# Nanobody edits against a Rieske protein

The target is a Rieske 2Fe-2S domain-containing protein from Pseudomonadota.

Target sequence: MRIKASNLIALCASADVPEDEGLRVELQGMPTIAVYRVNDEYYATDDLCSHGEASLAEGMLKGFEILCPFHLGGFDIRTGKATTAPCYTDIRAYKVLEQEGNLYILQES

Starting nanobody, numbered sequentially rather than by an antibody scheme: QVQLQESGGGLVQAGGSLRLSCAASGHTSRIRNAGWFRQAPGKEREFVGAIRWRSDNTSYADSVKDRFTISRDNAKNTVYLEMNNLKPEDTAVYYCAAARKIIVYDYKPSSFDYWGQGTQVTVSS

Predicted complex (target, then binder):
């Protein structure tokens, strides 16, 4: 798949991403991003839980579900859909591309 | 809760070298960036350089690039700043800082969550 360089926003090295939890990434002009690794594939969502004030990256990653550390509400990291109450509002998910050991998100919105 | 302790500061002649250390203790598992800042008398705290905890990616302020090197030792939870070809303008209190996030481009003090007490570096001419 061919992607224009101007649509890619750099996140981190793939080596930066832990298992079993996410990785917080601070960017310019965007909300903080949470990055996840499952079976050596990479995913990204907004880091702020839509329920409020919690970092999803600092929650518990179980399969493709990230659980918010405060109230254990959850989201599917592939889609951003809220999966577990009390989280009701979906969050944004981003398409992640890996290139030469570095991770990027594709900006399409 | 993370505690950072700097060491290795002192007095050095211009052109000389020093190595600073920053040992991290406490709940260090979520440290993603570490870095060094400095503050000269009458000036604001300024970025010196940073390193990513897991990938060893480094960034430096233009004023110290090619003279300073940041490295880390995973076994000791320690970050180092090797300062070479020191100039009187490098005289400052040097602070170690750590963040619970990757910082992609703008290493502002507000992006760092934990700070050491600082160590004095004085470069005499």
């Amino acid at each position: 798949m061919r992607i224009k360089a101007s649509n890619l926003i750099a996140l981190c090295a793939s080596a930066d991403v832990p298992e079993d939890e996410g990785l917080r990434v601070e960017l310019q002009g965007m909300p903080t991003i949470a990055v996840y690794r499952v079976n050596d594939e990479y995913y990204a969502t907004d880091d702020l839980c839509s329920h409020g004030e919690a970092s999803l990256a600092e929650g518990m990653l179980k399969g493709f579900e990230i659980l918010c550390p405060f109230h254990l509400g959850g989201f599917d990291i592939r889609t951003g859909k809220a999966t577990t109450a009390p989280c009701y509002t979906d969050i944004r998910a981003y398409k992640v591309l890996e290139q030469e050991g570095n991770l990027y998100i594709l900006q399409e919105s | 809760q993370v505690q950072l302790q700097e060491s290795g500061g002192g007095l050095v002649q211009a052109g000389g070298s020093l190595r600073l250390s920053c040992a991290a203790s406490g709940h260090t598992s979520r440290i993603r960036n570490a870095g060094w800042f400095r503050q000269a008398p009458g000036k604001e705290r300024e970025f010196v350089g940073a390193i990513r905890w897991r990938s060893d990616n480094t960034s430096y302020a233009d004023s110290v690039k090619d003279r300073f090197t940041i490295s880390r030792d995973n076994a000791k939870n320690t970050v180092y700043l090797e300062m070479n070809n020191l100039k009187p303008e490098d005289t400052a209190v040097y602070y170690c800082a750590a963040a619970r996030k990757i910082i992609v481009y703008d290493y502002k003090p507000s992006s760092f969550d934990y700070w050491g007490q600082g160590t004095q570096v004085t470069v005499s001419s």

All structures and changes in binding described here are computed predictions, not measurements.

## CDR3 and the target strand

Problem: How does the starting nanobody fare with p.Arg32Tyr in CDR1 and p.Ile102Val in CDR3?

Solution: It ranks far lower, so the start remains the incumbent. Binder Arg32 forms a salt bridge with target Glu21, while Ile102 nestles against target Cys12, Asp16, Leu23 and Val25. Removing charge and hydrophobic bulk together may be costly, but the variant has no reliable pose to confirm this.

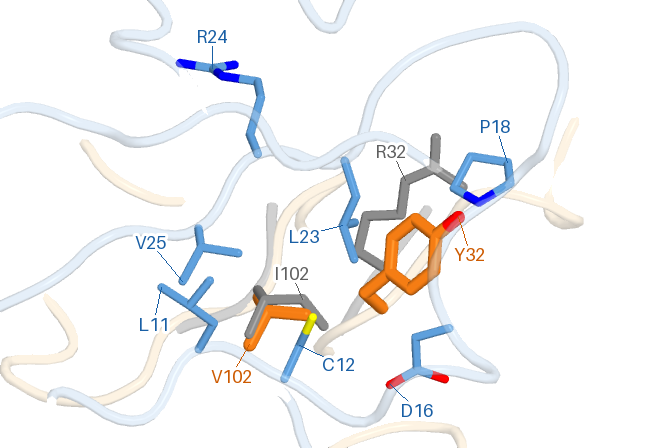
Edits p.Ile102Val and p.Arg32Tyr near target Cys12, Leu23 and Val25, with old side chains gray, new ones orange and target residues blue. These views use one predicted model apiece and draw its polar contacts as dashes; a bond that most other predictions lack is treated as absent in the text.

Problem: What follows from p.Arg32Glu, p.Ile102Val and, also in CDR3, p.Asp106Asn?

Solution: The predicted loss is large. Binder Asp106 only grazes target Glu26, so it has little contact to lose. Glutamate replacing Arg32 could repel target Glu21, although the pose is uncertain.

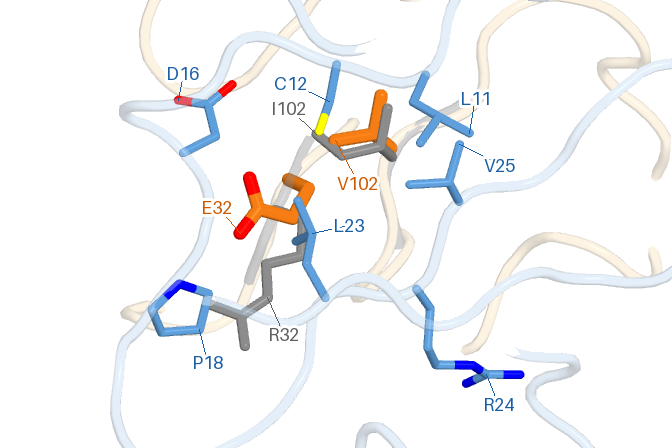
Edits p.Ile102Val and p.Arg32Glu near target Leu23 and Val25.

Problem: What about p.Arg54Tyr in CDR2, with p.Ile102Glu and p.Tyr105Ala in CDR3?

Solution: This variant is far inferior by the score and cannot be placed reliably. Binder Arg54's hydrogen bond to the target Ala15 backbone is at stake, as is Tyr105's contact with target Leu27 and Gln28. Glu102 would also bring charge into a largely hydrophobic patch beside target Asp16.

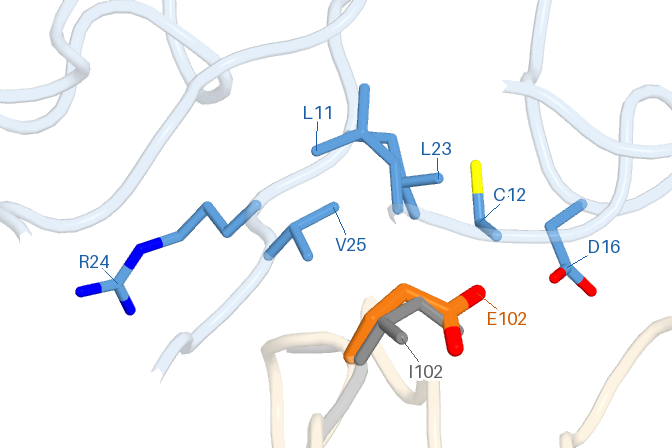
Edit p.Ile102Glu, laid onto the earlier pose, near target Asp16, Leu23 and Val25.

Problem: How do p.Arg52Pro in CDR2 and p.Lys101Arg and p.Tyr105Phe in CDR3 compare with the incumbent?

Solution: They are predicted to weaken binding greatly, and no dependable pose emerges. The CDR3 edits are conservative, whereas proline cannot keep binder Arg52's salt bridge to target Asp16 and may distort the backbone. That makes it a plausible but unproven culprit.

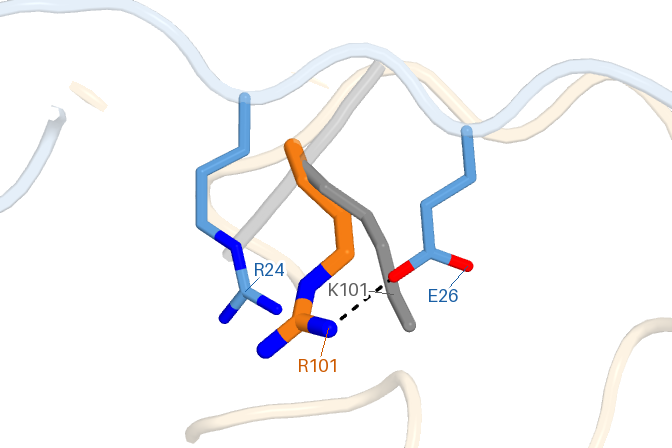
Edit p.Lys101Arg beside target Arg24 and Glu26.

Problem: Where does a round with p.Arg52Glu and p.Ser55Asn in CDR2, plus p.Lys101Ile, rank?

Solution: It ranks much lower, with its placement unresolved. Binder Arg52 and Ser55 both engage target Asp16, and Lys101 forms a salt bridge with target Glu26. Reversing one positive charge and removing another probably suits these acids poorly.

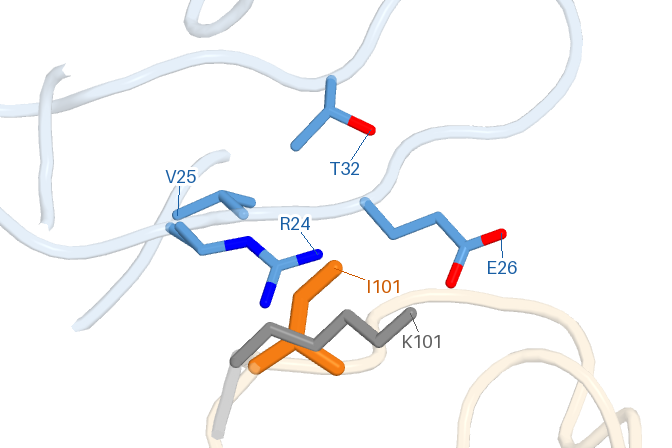
Edit p.Lys101Ile beside target Arg24, Val25 and Glu26.

Problem: What is the effect of p.Ile31Val in CDR1, together with p.Ile102Val and p.Tyr105Asp?

Solution: The result is a predicted gain, and this design becomes the incumbent. Binder Val102 keeps the backbone hydrogen bonds to target Arg24 and Glu26 and still touches Leu23 and Val25, but loses Cys12 and Asp16. Binder Asp105 gives up the tyrosine's contacts, position 31 makes no lasting contact either way, and Arg52 now also rests against target Asp16. These contacts do not readily explain the gain, and no single edit can be credited.

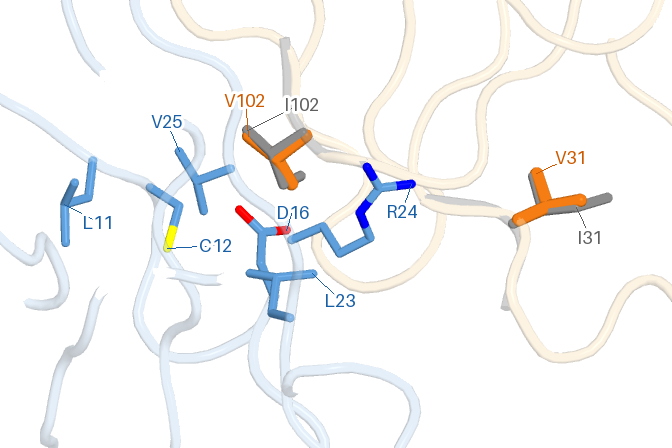
Edits p.Ile102Val and p.Ile31Val, with target Cys12, Leu23 and Val25.

Problem: How does this incumbent respond to p.Arg30Asn in CDR1, with p.Val102Phe and p.Val104Ile in CDR3?

Solution: The ranking falls sharply, and the pose is unreliable. Asparagine cannot replace binder Arg30's salt bridge to target Glu21. Binder Val102 and Val104 pair with the target backbone along Arg24 to Glu26, where larger side chains might crowd the fit.

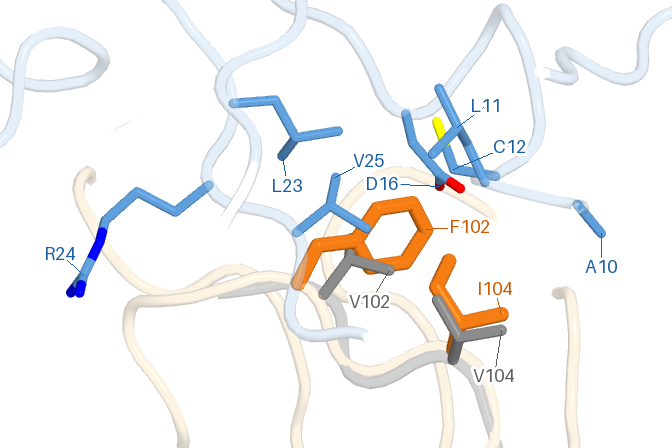
Edits p.Val102Phe and p.Val104Ile, laid onto the earlier pose, near target Leu11, Leu23 and Val25.

## CDR1, CDR2 and the stretch from target Asp16 to Leu23

Problem: What happens with p.Arg32Tyr and p.Asn33Thr, both in CDR1?

Solution: The pair is predicted to strengthen binding and is carried forward in a new incumbent. Binder Tyr32 trades the salt bridge to target Glu21 for a hydrogen bond, keeps contact with Leu23 and adds Pro18. An aromatic ring with a polar tip plausibly suits this mixed surface. Binder position 33 has no stable contact before or after. Elsewhere, binder Val102 reaches target Cys12, while Arg54 loses its bond to target Ala15 but no longer lies near the like charge of target Arg37.

Tyr32 and Val102 together rank far lower in the first round, so their value appears to depend on the residues at binder positions 31, 33 or 105.

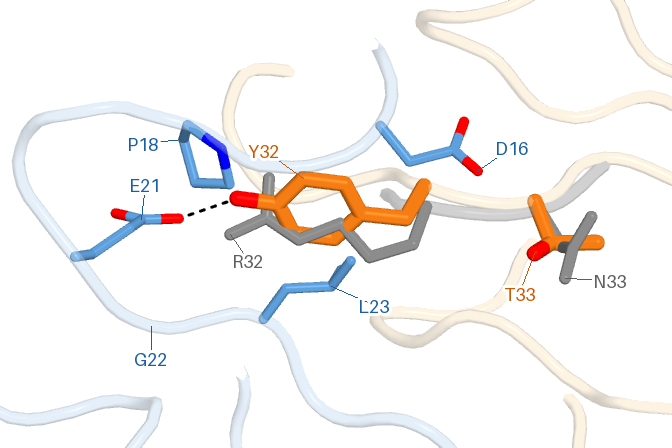
Edits p.Arg32Tyr and p.Asn33Thr, with target Pro18, Glu21 and Leu23.

Problem: How do p.Ser55Leu and p.Asp106Val perform on this background?

Solution: They bring a large predicted loss. Binder Ser55 hydrogen-bonds to target Asp16 through both backbone and side chain, whereas leucine merely brushes target Ala13. Binder Val106 settles against target Gln28, but Tyr32 loses target Pro18 and Glu21. The small polar serine may help seat the neighbouring loops.

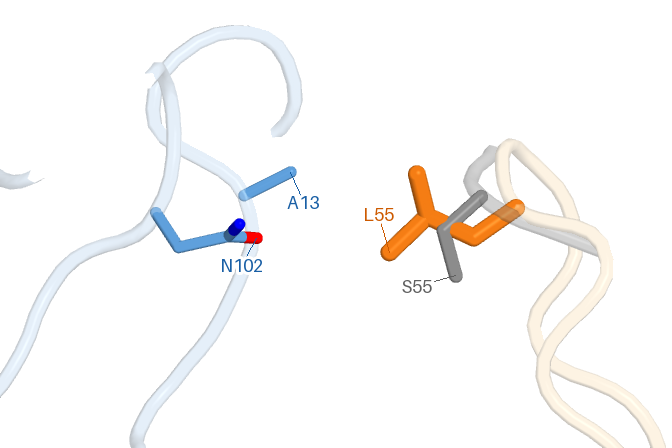
Edit p.Ser55Leu, with the old binder laid onto the new pose, near target Ala13 and Asn102.

Problem: What comes of p.Arg54Ser, with p.Asp106Ala and p.Ser111Ala in CDR3?

Solution: The design is much inferior by the score, and its position on the target is unclear. Serine is probably too short to cover target Asp16 and Pro18 as binder Arg54 does. Alanine cannot make binder Ser111's side-chain hydrogen bond to target Glu26.

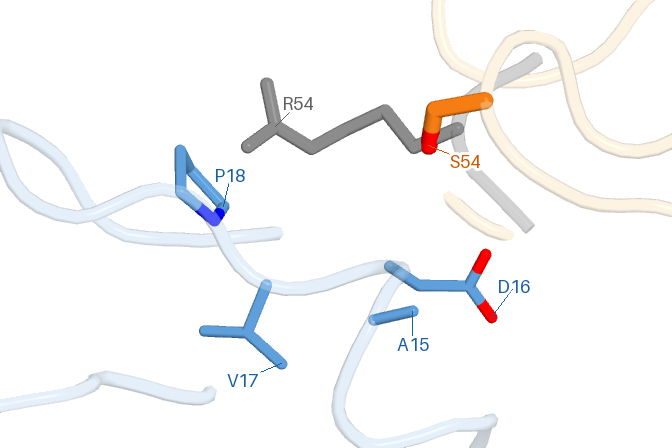
Edit p.Arg54Ser, laid onto the earlier pose, near target Asp16 and Pro18.

Problem: How does the combination of p.Tyr32Ser, p.Arg54Gln and p.Asp106Phe rank?

Solution: It sits far below the incumbent. Binder Tyr32 and Arg54 both lean on target Pro18, so shrinking them together may leave it uncovered. Without a trustworthy pose, this remains an inference.

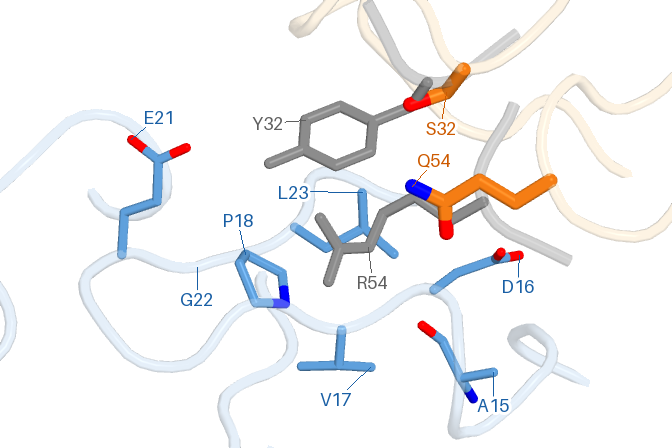
Edits p.Arg54Gln and p.Tyr32Ser near target Asp16, Pro18 and Glu21.

## The acidic residues across the target face

Problem: What do p.Arg52Ile and p.Arg54Gln do alongside p.Arg100Gly in CDR3?

Solution: Binding is predicted to weaken substantially, with no convincing pose. Every edit removes a positive charge facing an acid: binder Arg52 and Arg54 meet target Asp16, and Arg100 forms a salt bridge with target Glu58.

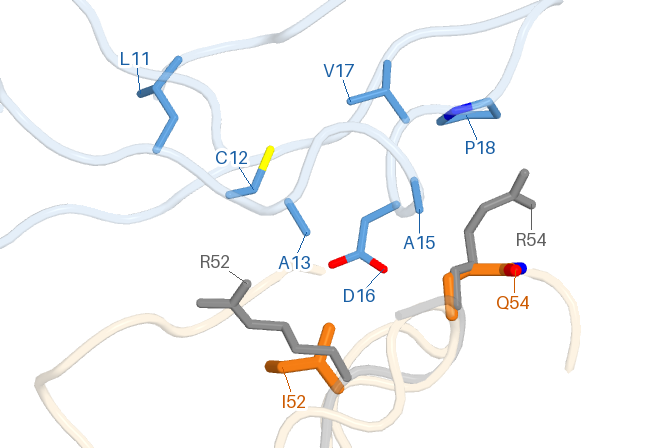
Edits p.Arg54Gln and p.Arg52Ile near target Ala15, Asp16 and Pro18.

Problem: How should p.Arg30His, p.Arg54Leu and p.Ser111Arg be judged?

Solution: Together they rank far lower. Binder His30 keeps only a hydrogen bond to target Glu21, giving up the salt bridge and the contact with Glu58. Binder Leu54 still covers target Asp16 and Pro18, though without charge. Binder Arg111 gains a salt bridge to target Glu26, which apparently cannot offset the other changes, and Val102 loses target Cys12.

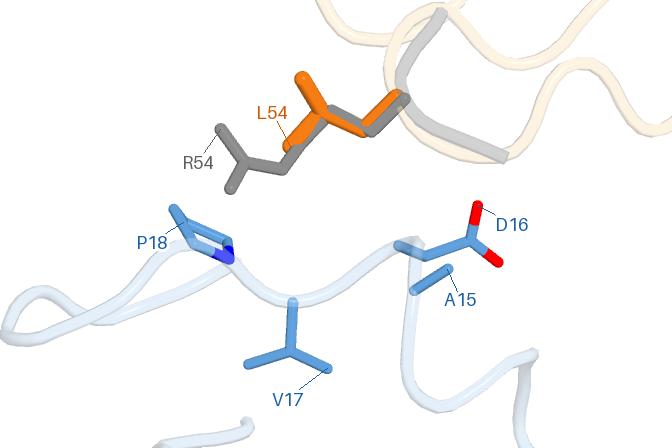
Edit p.Arg54Leu beside target Asp16 and Pro18.

Problem: What results from p.Tyr32Glu and p.Ser111Arg, with p.Asn57Met in CDR2?

Solution: A large loss is predicted. Binder Glu32 still touches target Leu23 but loses Pro18 and sits near the like charge of Glu21, a likely penalty. Binder Met57 loses asparagine's faint contact with target Ala13. Binder Arg111 again forms a salt bridge with target Glu26, and Val102 again loses target Cys12.

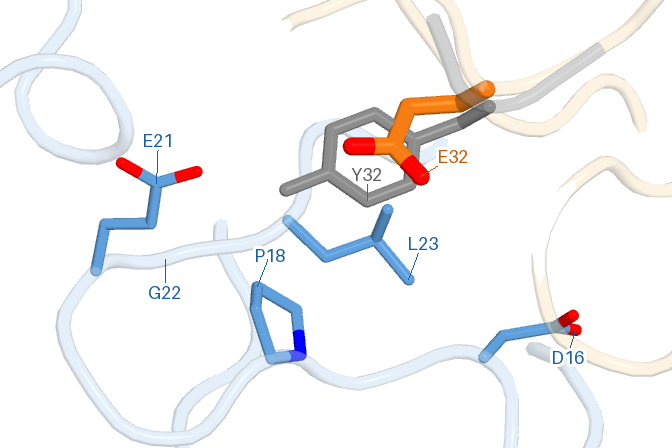
Edit p.Tyr32Glu near target Pro18, Glu21 and Leu23.

Problem: What is the outcome of p.Arg30Pro and p.Lys101Leu, with p.Ile103His in CDR3?

Solution: The variant is far inferior by the score, and its pose is in doubt. Binder Ile103 scarcely reaches target Glu26. Losing the salt bridges from binder Arg30 to target Glu21 and from Lys101 to target Glu26 seems the likelier cost.

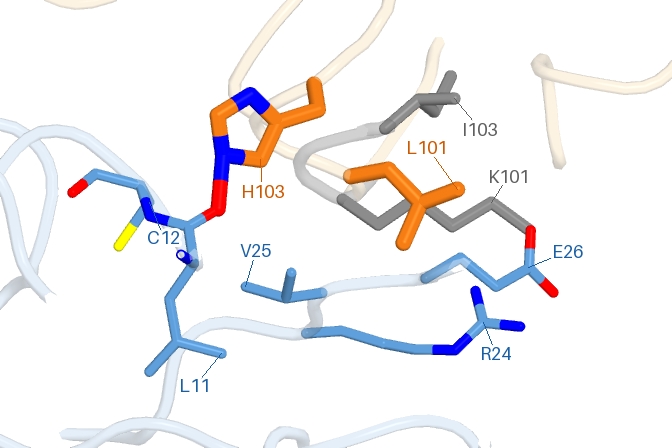
Edits p.Lys101Leu and p.Ile103His near target Arg24, Val25 and Glu26.

Problem: How does the incumbent fare with p.Arg54Ile and p.Ser111Met?

Solution: It ranks much lower. Binder Ile54 touches target Asp16 but no longer Pro18, and Met111 loses the hydrogen bond to target Glu26. Binder Val102 also loses target Cys12 and Asp16. Hydrophobic replacements seem poorly matched to these acidic sites, though their separate effects are unknown.

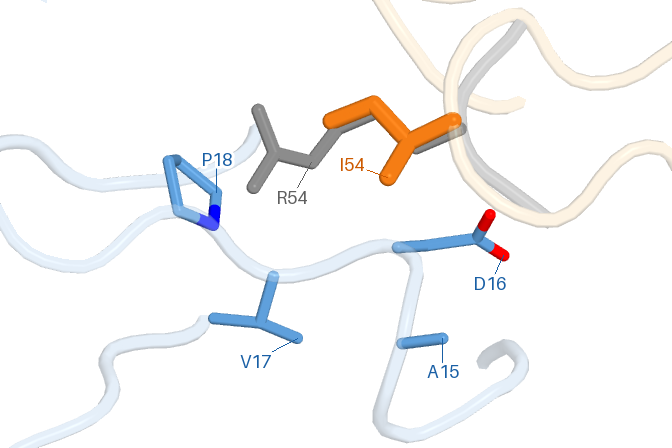
Edit p.Arg54Ile near target Asp16 and Pro18.

## The whole interface

The best design is the incumbent from round eight, carrying p.Ile31Val, p.Arg32Tyr, p.Asn33Thr, p.Ile102Val and p.Tyr105Asp. It ranks far higher than the start, and its interface is predicted with confidence.

Final sequence: QVQLQESGGGLVQAGGSLRLSCAASGHTSRVYTAGWFRQAPGKEREFVGAIRWRSDNTSYADSVKDRFTISRDNAKNTVYLEMNNLKPEDTAVYYCAAARKVIVDDYKPSSFDYWGQGTQVTVSS

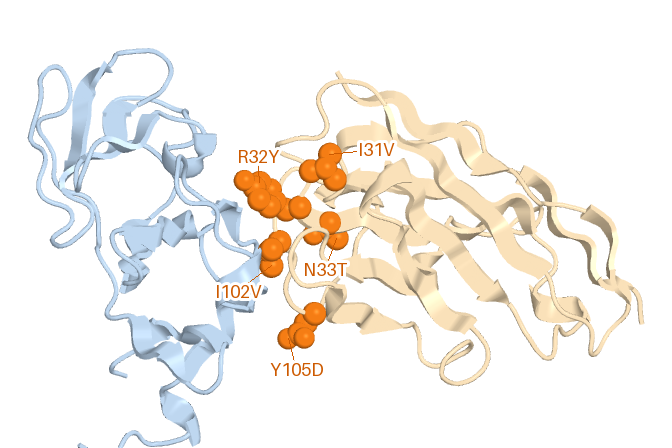
The final complex, with the target pale blue, the binder pale orange and side chains that differ from the start as orange spheres.

The predictions favor a binder that meets the target's acids with positive or hydrogen-bonding side chains. Binder Arg30 serves target Glu21 and Glu58, and Arg100 also engages Glu58. Binder Arg52, Arg54 and Ser55 surround target Asp16, while Lys101 and Ser111 meet target Glu26.

They also favor compact hydrophobic residues at binder positions 102 and 104, whose backbones pair with the target strand and whose side chains cover target Cys12, Leu23, Val25 and Leu27. In the final background, binder Tyr32 suits target Pro18, Glu21 and Leu23.

The predictions disfavor designs with glutamate at binder positions 32, 52 or 102, extra bulk at 55 or 102, or fewer of the positive charges retained in the final design. Because every round combines edits, these preferences are inferences about combinations.